Student: Which surface of the head-tail joining protein does this nanobody cover?

Target: METFFHFERLVEKYERPTTYTVETEGYRDPATGRWVPGVPDTSVRMVAVLPVDSQTIYQSGGRITSGERMLYTRYPLDVRGHIEYEGARWTIERFGDFTEYGDFYRYIARREATA

Starting nanobody: QVQLVESGGGPVEAGGSLRLSCAASGRTDSIKMVAWFRQAPGKEREFLSVLSWSNGGASIADSVKGRFTMSRDPAKITVYLQMNGLKPEDTAVYYCAATNRYELPLRTIVEPMDDWGQGTQVTVSS

Structure prediction before any mutation:
């Protein structure tokens, strides 16, 4: 269901402050020649985190399961980023496009493996 | 512009509780997020919690998770910080702040919020 009012109402109802982290690029220290790794850039973003519907799971042919989450945001996320949700770290994957009616962005969040 | 007034601070014994209030006025229809910060003498301002204005969903910093909760009363244009199990290290000036943005940078030198209250003192005695 993809009408402009439906997505806007869904985002307004379920969006919440969500910890979002993007790894920054490292650099070589010109003074010492050592590699300095990037420092994570952490912010809070308004994100609606919802279950993936069964139609999407079925149509994925097994690539997406009920273990993933659908993310809705009002602005793009970096797909190399992560969110913190339910005590776990979740990677972000591109999923579809924003709808023409609301400029909302959708992503799949995938629970990060422990090892 | 949004005006914010904190209240509810004061002295409290260790292990005790306080509820801070932040009353908003002015252009409150522009608010997207409200957050609580604190600053102890000689230390940098510390992020504690943030709340979605539209639906009351909140996120709490790990350092105070389990002890502090944030909530909103939609009828009063007011947010709260409930602080339980207070410790002497919680002694600080507590500030509420509001922004019209959908993001709150946590690792920036740039000012993270648009409007700030003047703060309320919390002093936790041993």
């Amino acid at each position: 269901m993809e009408t402009f009012f439906h997505f806007e109402r869904l985002v307004e109802k379920y969006e919440r402050p969500t910890t979002y982290t993007v790894e920054t690029e490292g650099y070589r220290d010109p003074a010492t020649g050592r590699w300095v790794p990037g420092v994570p850039d952490t912010s809070v973003r308004m994100v609606a985190v919802l279950p993936v519907d069964s139609q999407t799971i079925y149509q994925s042919g097994g690539r997406i399961t009920s273990g993933e989450r659908m993310l809705y945001t009002r602005y793009p996320l970096d797909v190399r980023g992560h969110i913190e949700y339910e005590g776990a770290r979740w990677t972000i994957e591109r999923f579809g496009d924003f709808t023409e009616y609301g400029d909302f962005y959708r992503y799949i969040a995938r629970r990060e493996a422990t090892a | 512009q949004v005006q914010l007034v904190e209240s509810g601070g004061g002295p409290v014994e260790a292990g005790g509780s306080l509820r801070l209030s932040c009353a908003a006025s002015g252009r409150t229809d522009s608010i997207k997020m409200v957050a609580w910060f604190r600053q102890a003498p000689g230390k940098e301002r510390e992020f504690l919690s943030v709340l979605s204005w539209s639906n009351g969903g909140a996120s709490i910093a790990d350092s105070v998770k389990g002890r502090f909760t944030m909530s909103r009363d939609p009828a009063k244009i007011t947010v709260y910080l409930q602080m339980n199990g207070l410790k002497p290290e919680d002694t600080a000036v507590y500030y509420c702040a509001a922004t019209n943005r959908y993001e709150l940078p946590l690792r920036t030198i740039v000012e993270p919020m648009d409007d700030w209250g003047q703060g309320t003192q919390v002093t936790v005695s041993s």

Tutor: It covers two target strands, around P17 and along T42 to M46, plus the helix end at E12 and K13 and the loop holding R74 and Y75. The binder's CDR2 lies over P17, while CDR3 pairs backbone to backbone with T42, V44 and M46. Numbering is sequential along each chain, not an antibody scheme. All structures and outcomes here are computed, and none is an experimental measurement.

Student: With the start as the reference, what do the binder mutations S52R, S54R and L106E do?

Tutor: Predicted binding is much weaker. S52 sits against the target's P17 and M46, S54 grazes E12 and E15, and L106 rests on T42, S43 and V44. Arginines may crowd CDR2 despite the nearby acids, but no reliable pose emerges to confirm that.

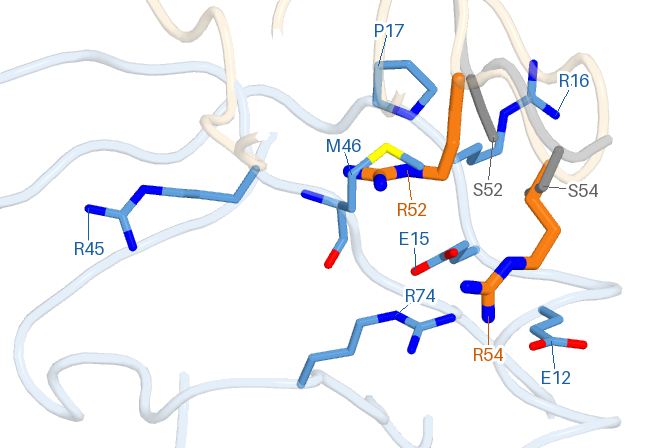
S52R and S54R overlaid on the earlier pose near E12, E15, P17 and M46, with old side chains gray, new ones orange and target residues blue. Dashes in these pictures mark polar contacts in a single prediction; some don't hold up in repeat predictions, and the text doesn't count them.

Student: What about S52N with E103W?

Tutor: Predicted affinity is higher, and this becomes the reference. N52 keeps the packing on target M46 and hydrogen-bonds to the E15 backbone. W103 gives up glutamate's salt bridge to R45 but lays its broad ring against S43, R45 and Y75. Elsewhere, binder M33 gains P17, while L106 loses packing on S43 and V44. Either mutation could supply the gain.

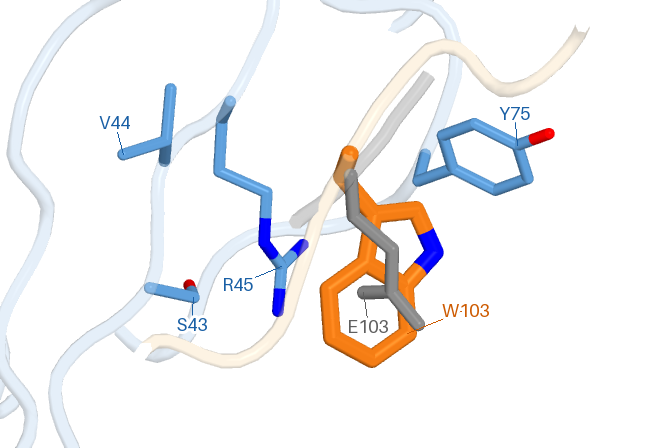
E103W beside target S43, R45 and Y75.

Student: And L51V, G57A and L106M?

Tutor: The modelled interface deteriorates sharply, leaving no dependable pose. Binder L51 and G57 only brush the target around P17, and L106 holds T42. Those contacts don't explain so large a loss from such mild substitutions.

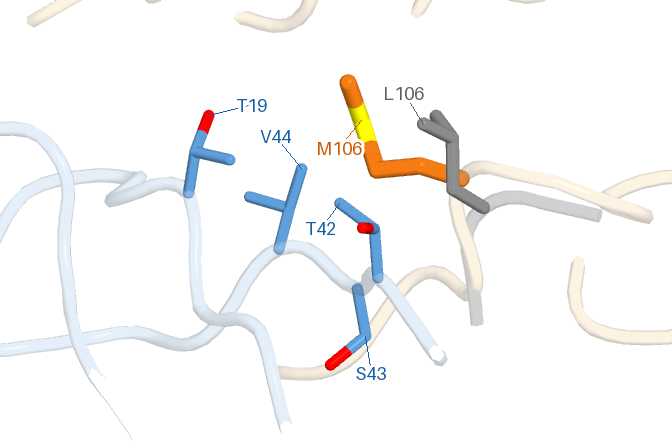
L106M near target T42, S43 and V44.

Student: How do N52Y and S54Y fare?

Tutor: They come out far behind in the prediction. Tyrosine replaces the amide that bonds to the target's E15 backbone, and two rings may be too bulky here, though the pose is uncertain.

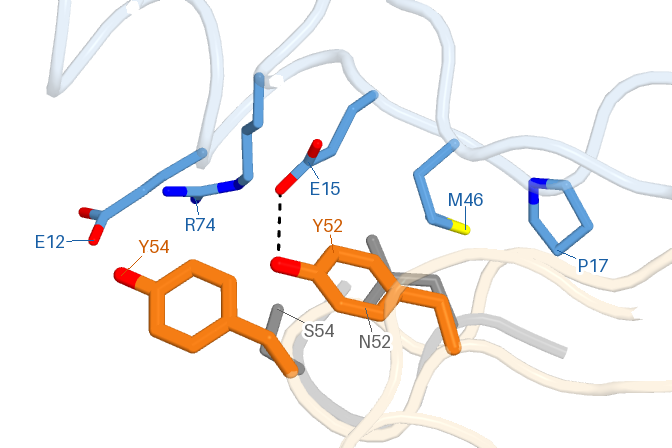
N52Y and S54Y near target E12, E15, P17 and M46.

Student: What happens with L51N, N52K and L106I?

Tutor: The combination is computed to be unfavorable. N51 still just grazes target P17. K52 reaches the E12 and E15 backbones and adds packing on P17, while I106 regains S43 and V44. However, binder N55 loses its hydrogen bonds to the E12, K13 and E15 backbones. Perhaps the long lysine displaces it, at a cost the added packing cannot repay.

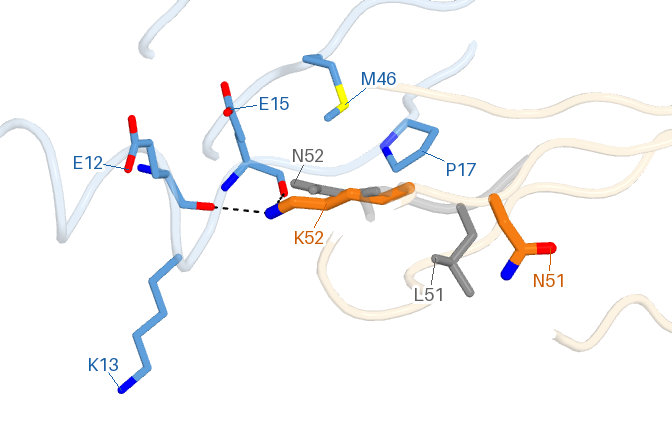
N52K and L51N near target E12, K13, E15 and P17.

Student: How about A58Q, L106E and R107L?

Tutor: Predicted affinity is far lower, with no trustworthy pose. Binder A58 and R107 touch the target only lightly, while L106 packs on T42. Both L106E variants fare badly, so charge may suit that spot poorly, but neither isolates it.

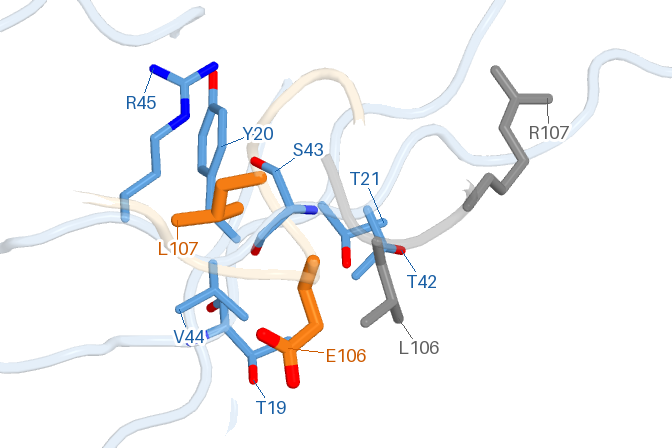
L106E and R107L overlaid on the earlier pose near target T42, S43 and V44.

Student: What do A58Y, Y102I and L104V give?

Tutor: Much weaker predicted binding. In the reference, Y102 and L104 pair with the target backbone at M46 and V44, and Y102 packs on M46 and R74. Isoleucine cannot match the ring's reach, and tyrosine adds bulk near R16. With the pose unresolved, both explanations are guesses.

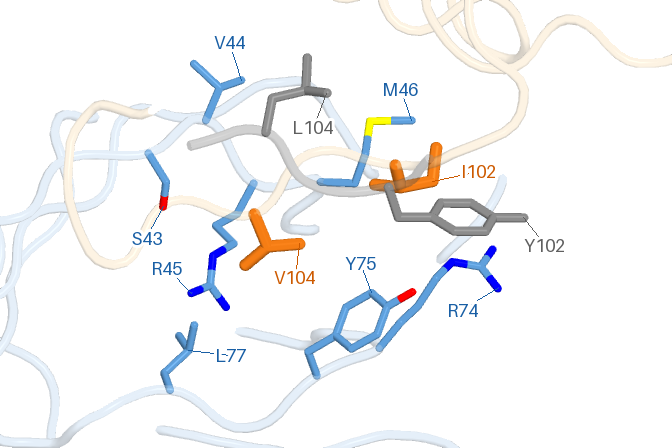
Y102I and L104V overlaid on the earlier pose near target V44, M46 and R74.

Student: And V50F, N55L and Y102W?

Tutor: These are computed to be strongly unfavorable, and the binder has no clear placement. Leucine lacks N55's hydrogen-bonding amide, and the larger rings may not fit where V50 meets target P17 and Y102 meets M46.

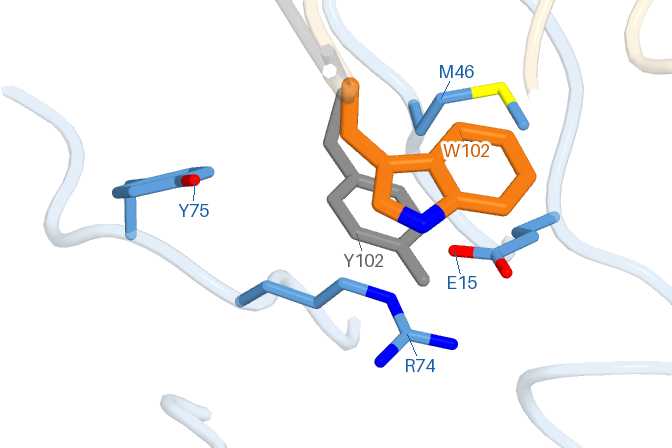
Y102W overlaid on the earlier pose near target M46, R74 and Y75.

Student: What about P105Y and R107Y?

Tutor: The pair falls far behind in the prediction, without a settled pose. Both original residues merely skim the target around T42, so their contacts explain little. Losing proline's rigidity might disturb CDR3.

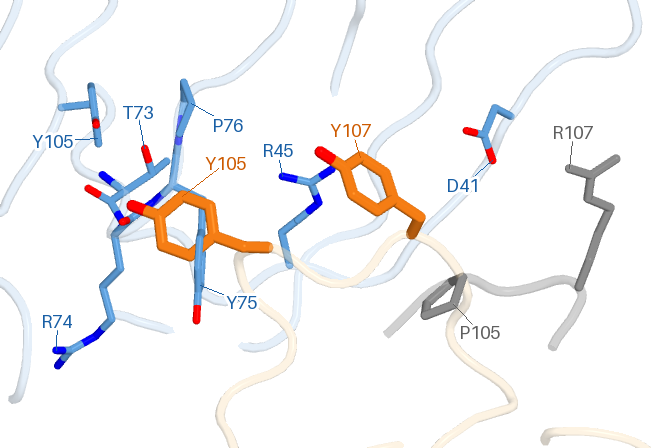
P105Y and R107Y overlaid on the earlier pose near target D41, R45 and Y75.

Student: How does S59A with L104Y do?

Tutor: The modelled interface deteriorates badly and its geometry becomes uncertain. Alanine trims a side chain resting on target P17, and tyrosine might upset the backbone pairing between L104 and target V44.

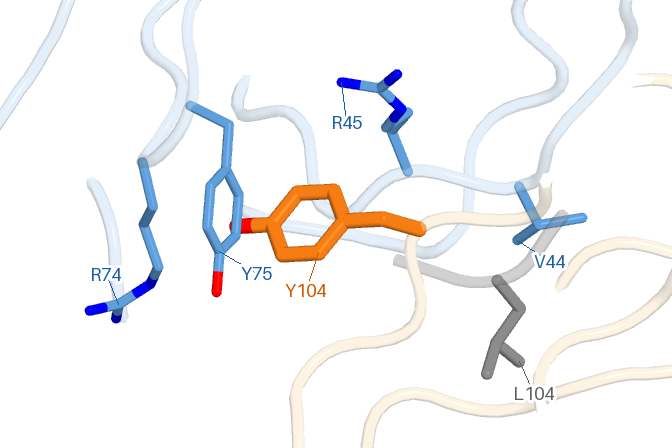
L104Y overlaid on the earlier pose near target V44, R45 and Y75.

Student: And N55T, G57A and Y102I?

Tutor: Predicted affinity drops steeply, and no convincing pose forms. Threonine is polar but may be too short to make N55's bonds to the target backbone. The binder also loses the ring that packs on M46 and R74.

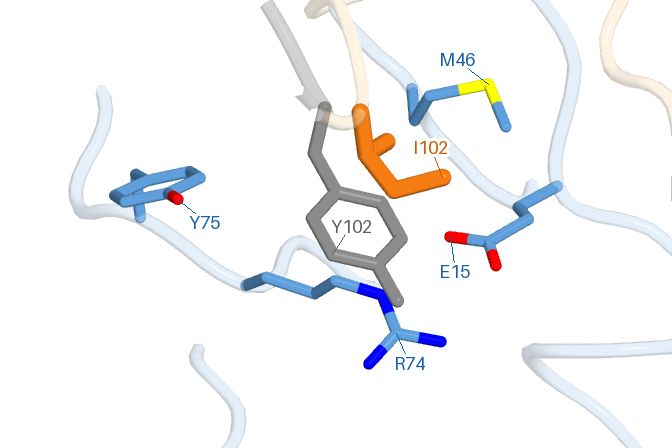
Y102I overlaid on the earlier pose near target M46, R74 and Y75.

Student: What comes of N55E and L104M?

Tutor: Predicted binding is far weaker, with the pose in doubt. Methionine could in principle keep L104's backbone bond. Glutamate, though, cannot donate hydrogen bonds as N55 does, and brings negative charge toward the target's E12 and E15.

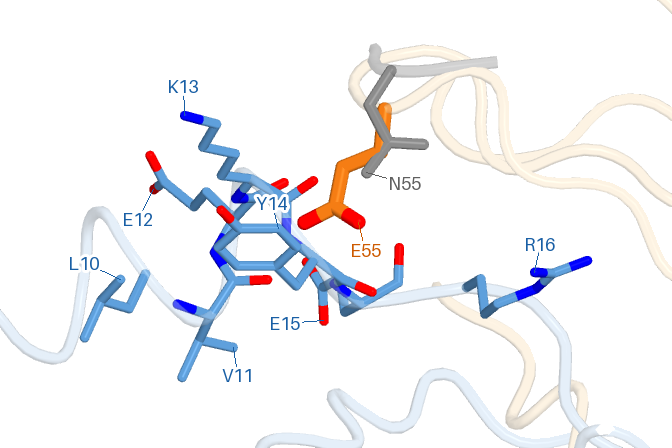
N55E overlaid on the earlier pose near target E12, K13 and E15.

Student: What about N55D with G57R?

Tutor: This is computed to be very unfavorable, with no reliable placement. Aspartate keeps asparagine's shape but lacks its donor group, and arginine puts bulk and positive charge beside the target's R16. Either could be responsible.

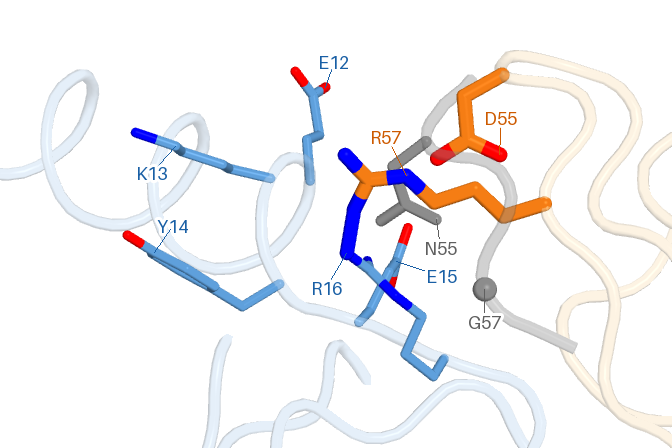
N55D and G57R near target E12, K13, E15 and R16.

Student: And N55I with L106K?

Tutor: The modelled interface deteriorates severely, and no pose is well supported. Isoleucine's side chain cannot hydrogen-bond, and lysine brings charge to the packing against target T42. Every N55 replacement fares badly, which suggests the amide matters, although each has companion mutations.

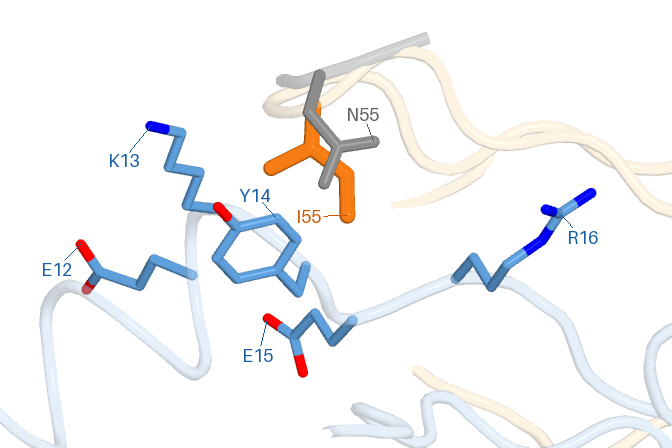
N55I overlaid on the earlier pose near target E12, K13 and E15.

Student: What do L106M and D114N do?

Tutor: They come out ahead in the prediction and join the reference. M106 keeps leucine's backbone bond and packing with target T42, and position 114 has no steady target contact before or after. The contacts don't explain the gain.

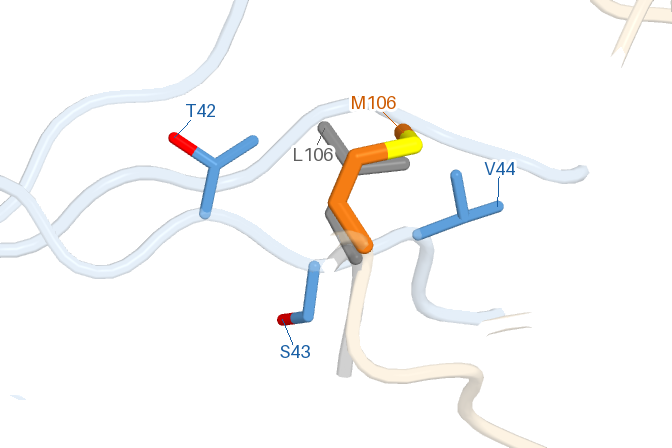
L106M beside target T42, S43 and V44.

Student: How about L51V, G57A and P112D?

Tutor: The modelled interface improves, and all three are kept. A57's methyl group packs on target R16, which glycine only brushes, and binder N52 gains packing on P17. V51 still just grazes P17, and D112, like the proline, makes no lasting contact. L51V and G57A fare badly with L106M in the earlier trial, so their effect appears to depend on context, here including D114N and P112D.

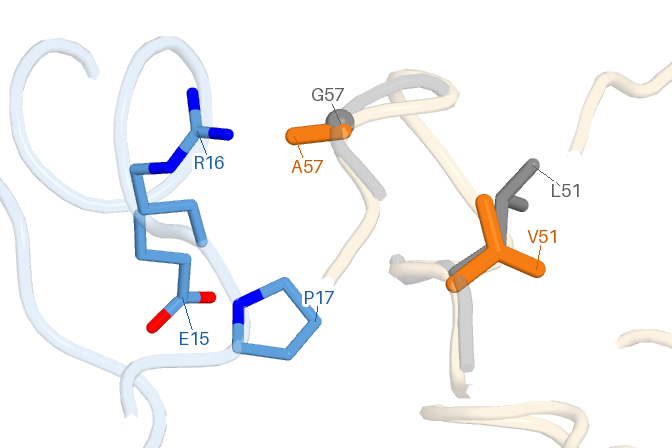
G57A and L51V near target E15, R16 and P17.

Student: Which design is best overall?

Tutor: That one, which carries L51V, S52N, G57A, E103W, L106M, P112D and D114N. Its pose is confidently modelled, and its predicted binding is much stronger than the start's.

Final nanobody: QVQLVESGGGPVEAGGSLRLSCAASGRTDSIKMVAWFRQAPGKEREFLSVVNWSNGAASIADSVKGRFTMSRDPAKITVYLQMNGLKPEDTAVYYCAATNRYWLPMRTIVEDMNDWGQGTQVTVSS

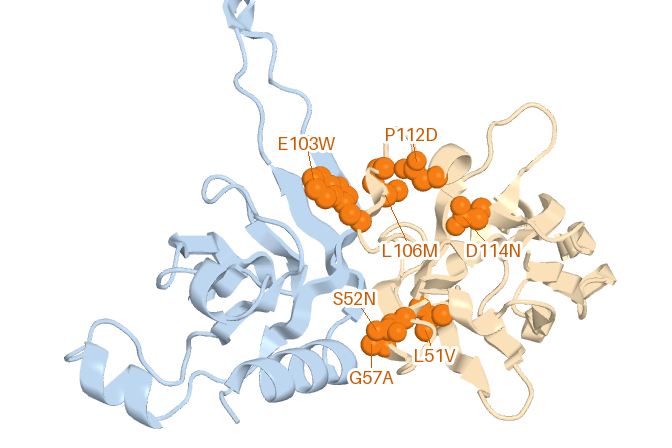
The final complex, with the target pale blue, the binder pale orange and side chains that differ from the start as orange spheres.

Student: So what does this target want from a binder?

Tutor: The predictions favor a CDR3 whose positions 102, 104 and 106 pair with the target backbone at M46, V44 and T42. They favor tyrosine at 102 against M46 and R74, tryptophan at 103 against R45 and Y75, and uncharged, nonpolar residues at 104 and 106.

In CDR2, they favor asparagines at 52 and 55 bonding to the target backbone around K13 and E15, and a small alanine at 57 against R16. Binder M33, V50 and S59 complete the packing around target P17.

They argue against replacing N55 or Y102, adding long or bulky side chains to CDR2, and placing charge at 106. Those cautions are inferences, since every trial changes several residues together.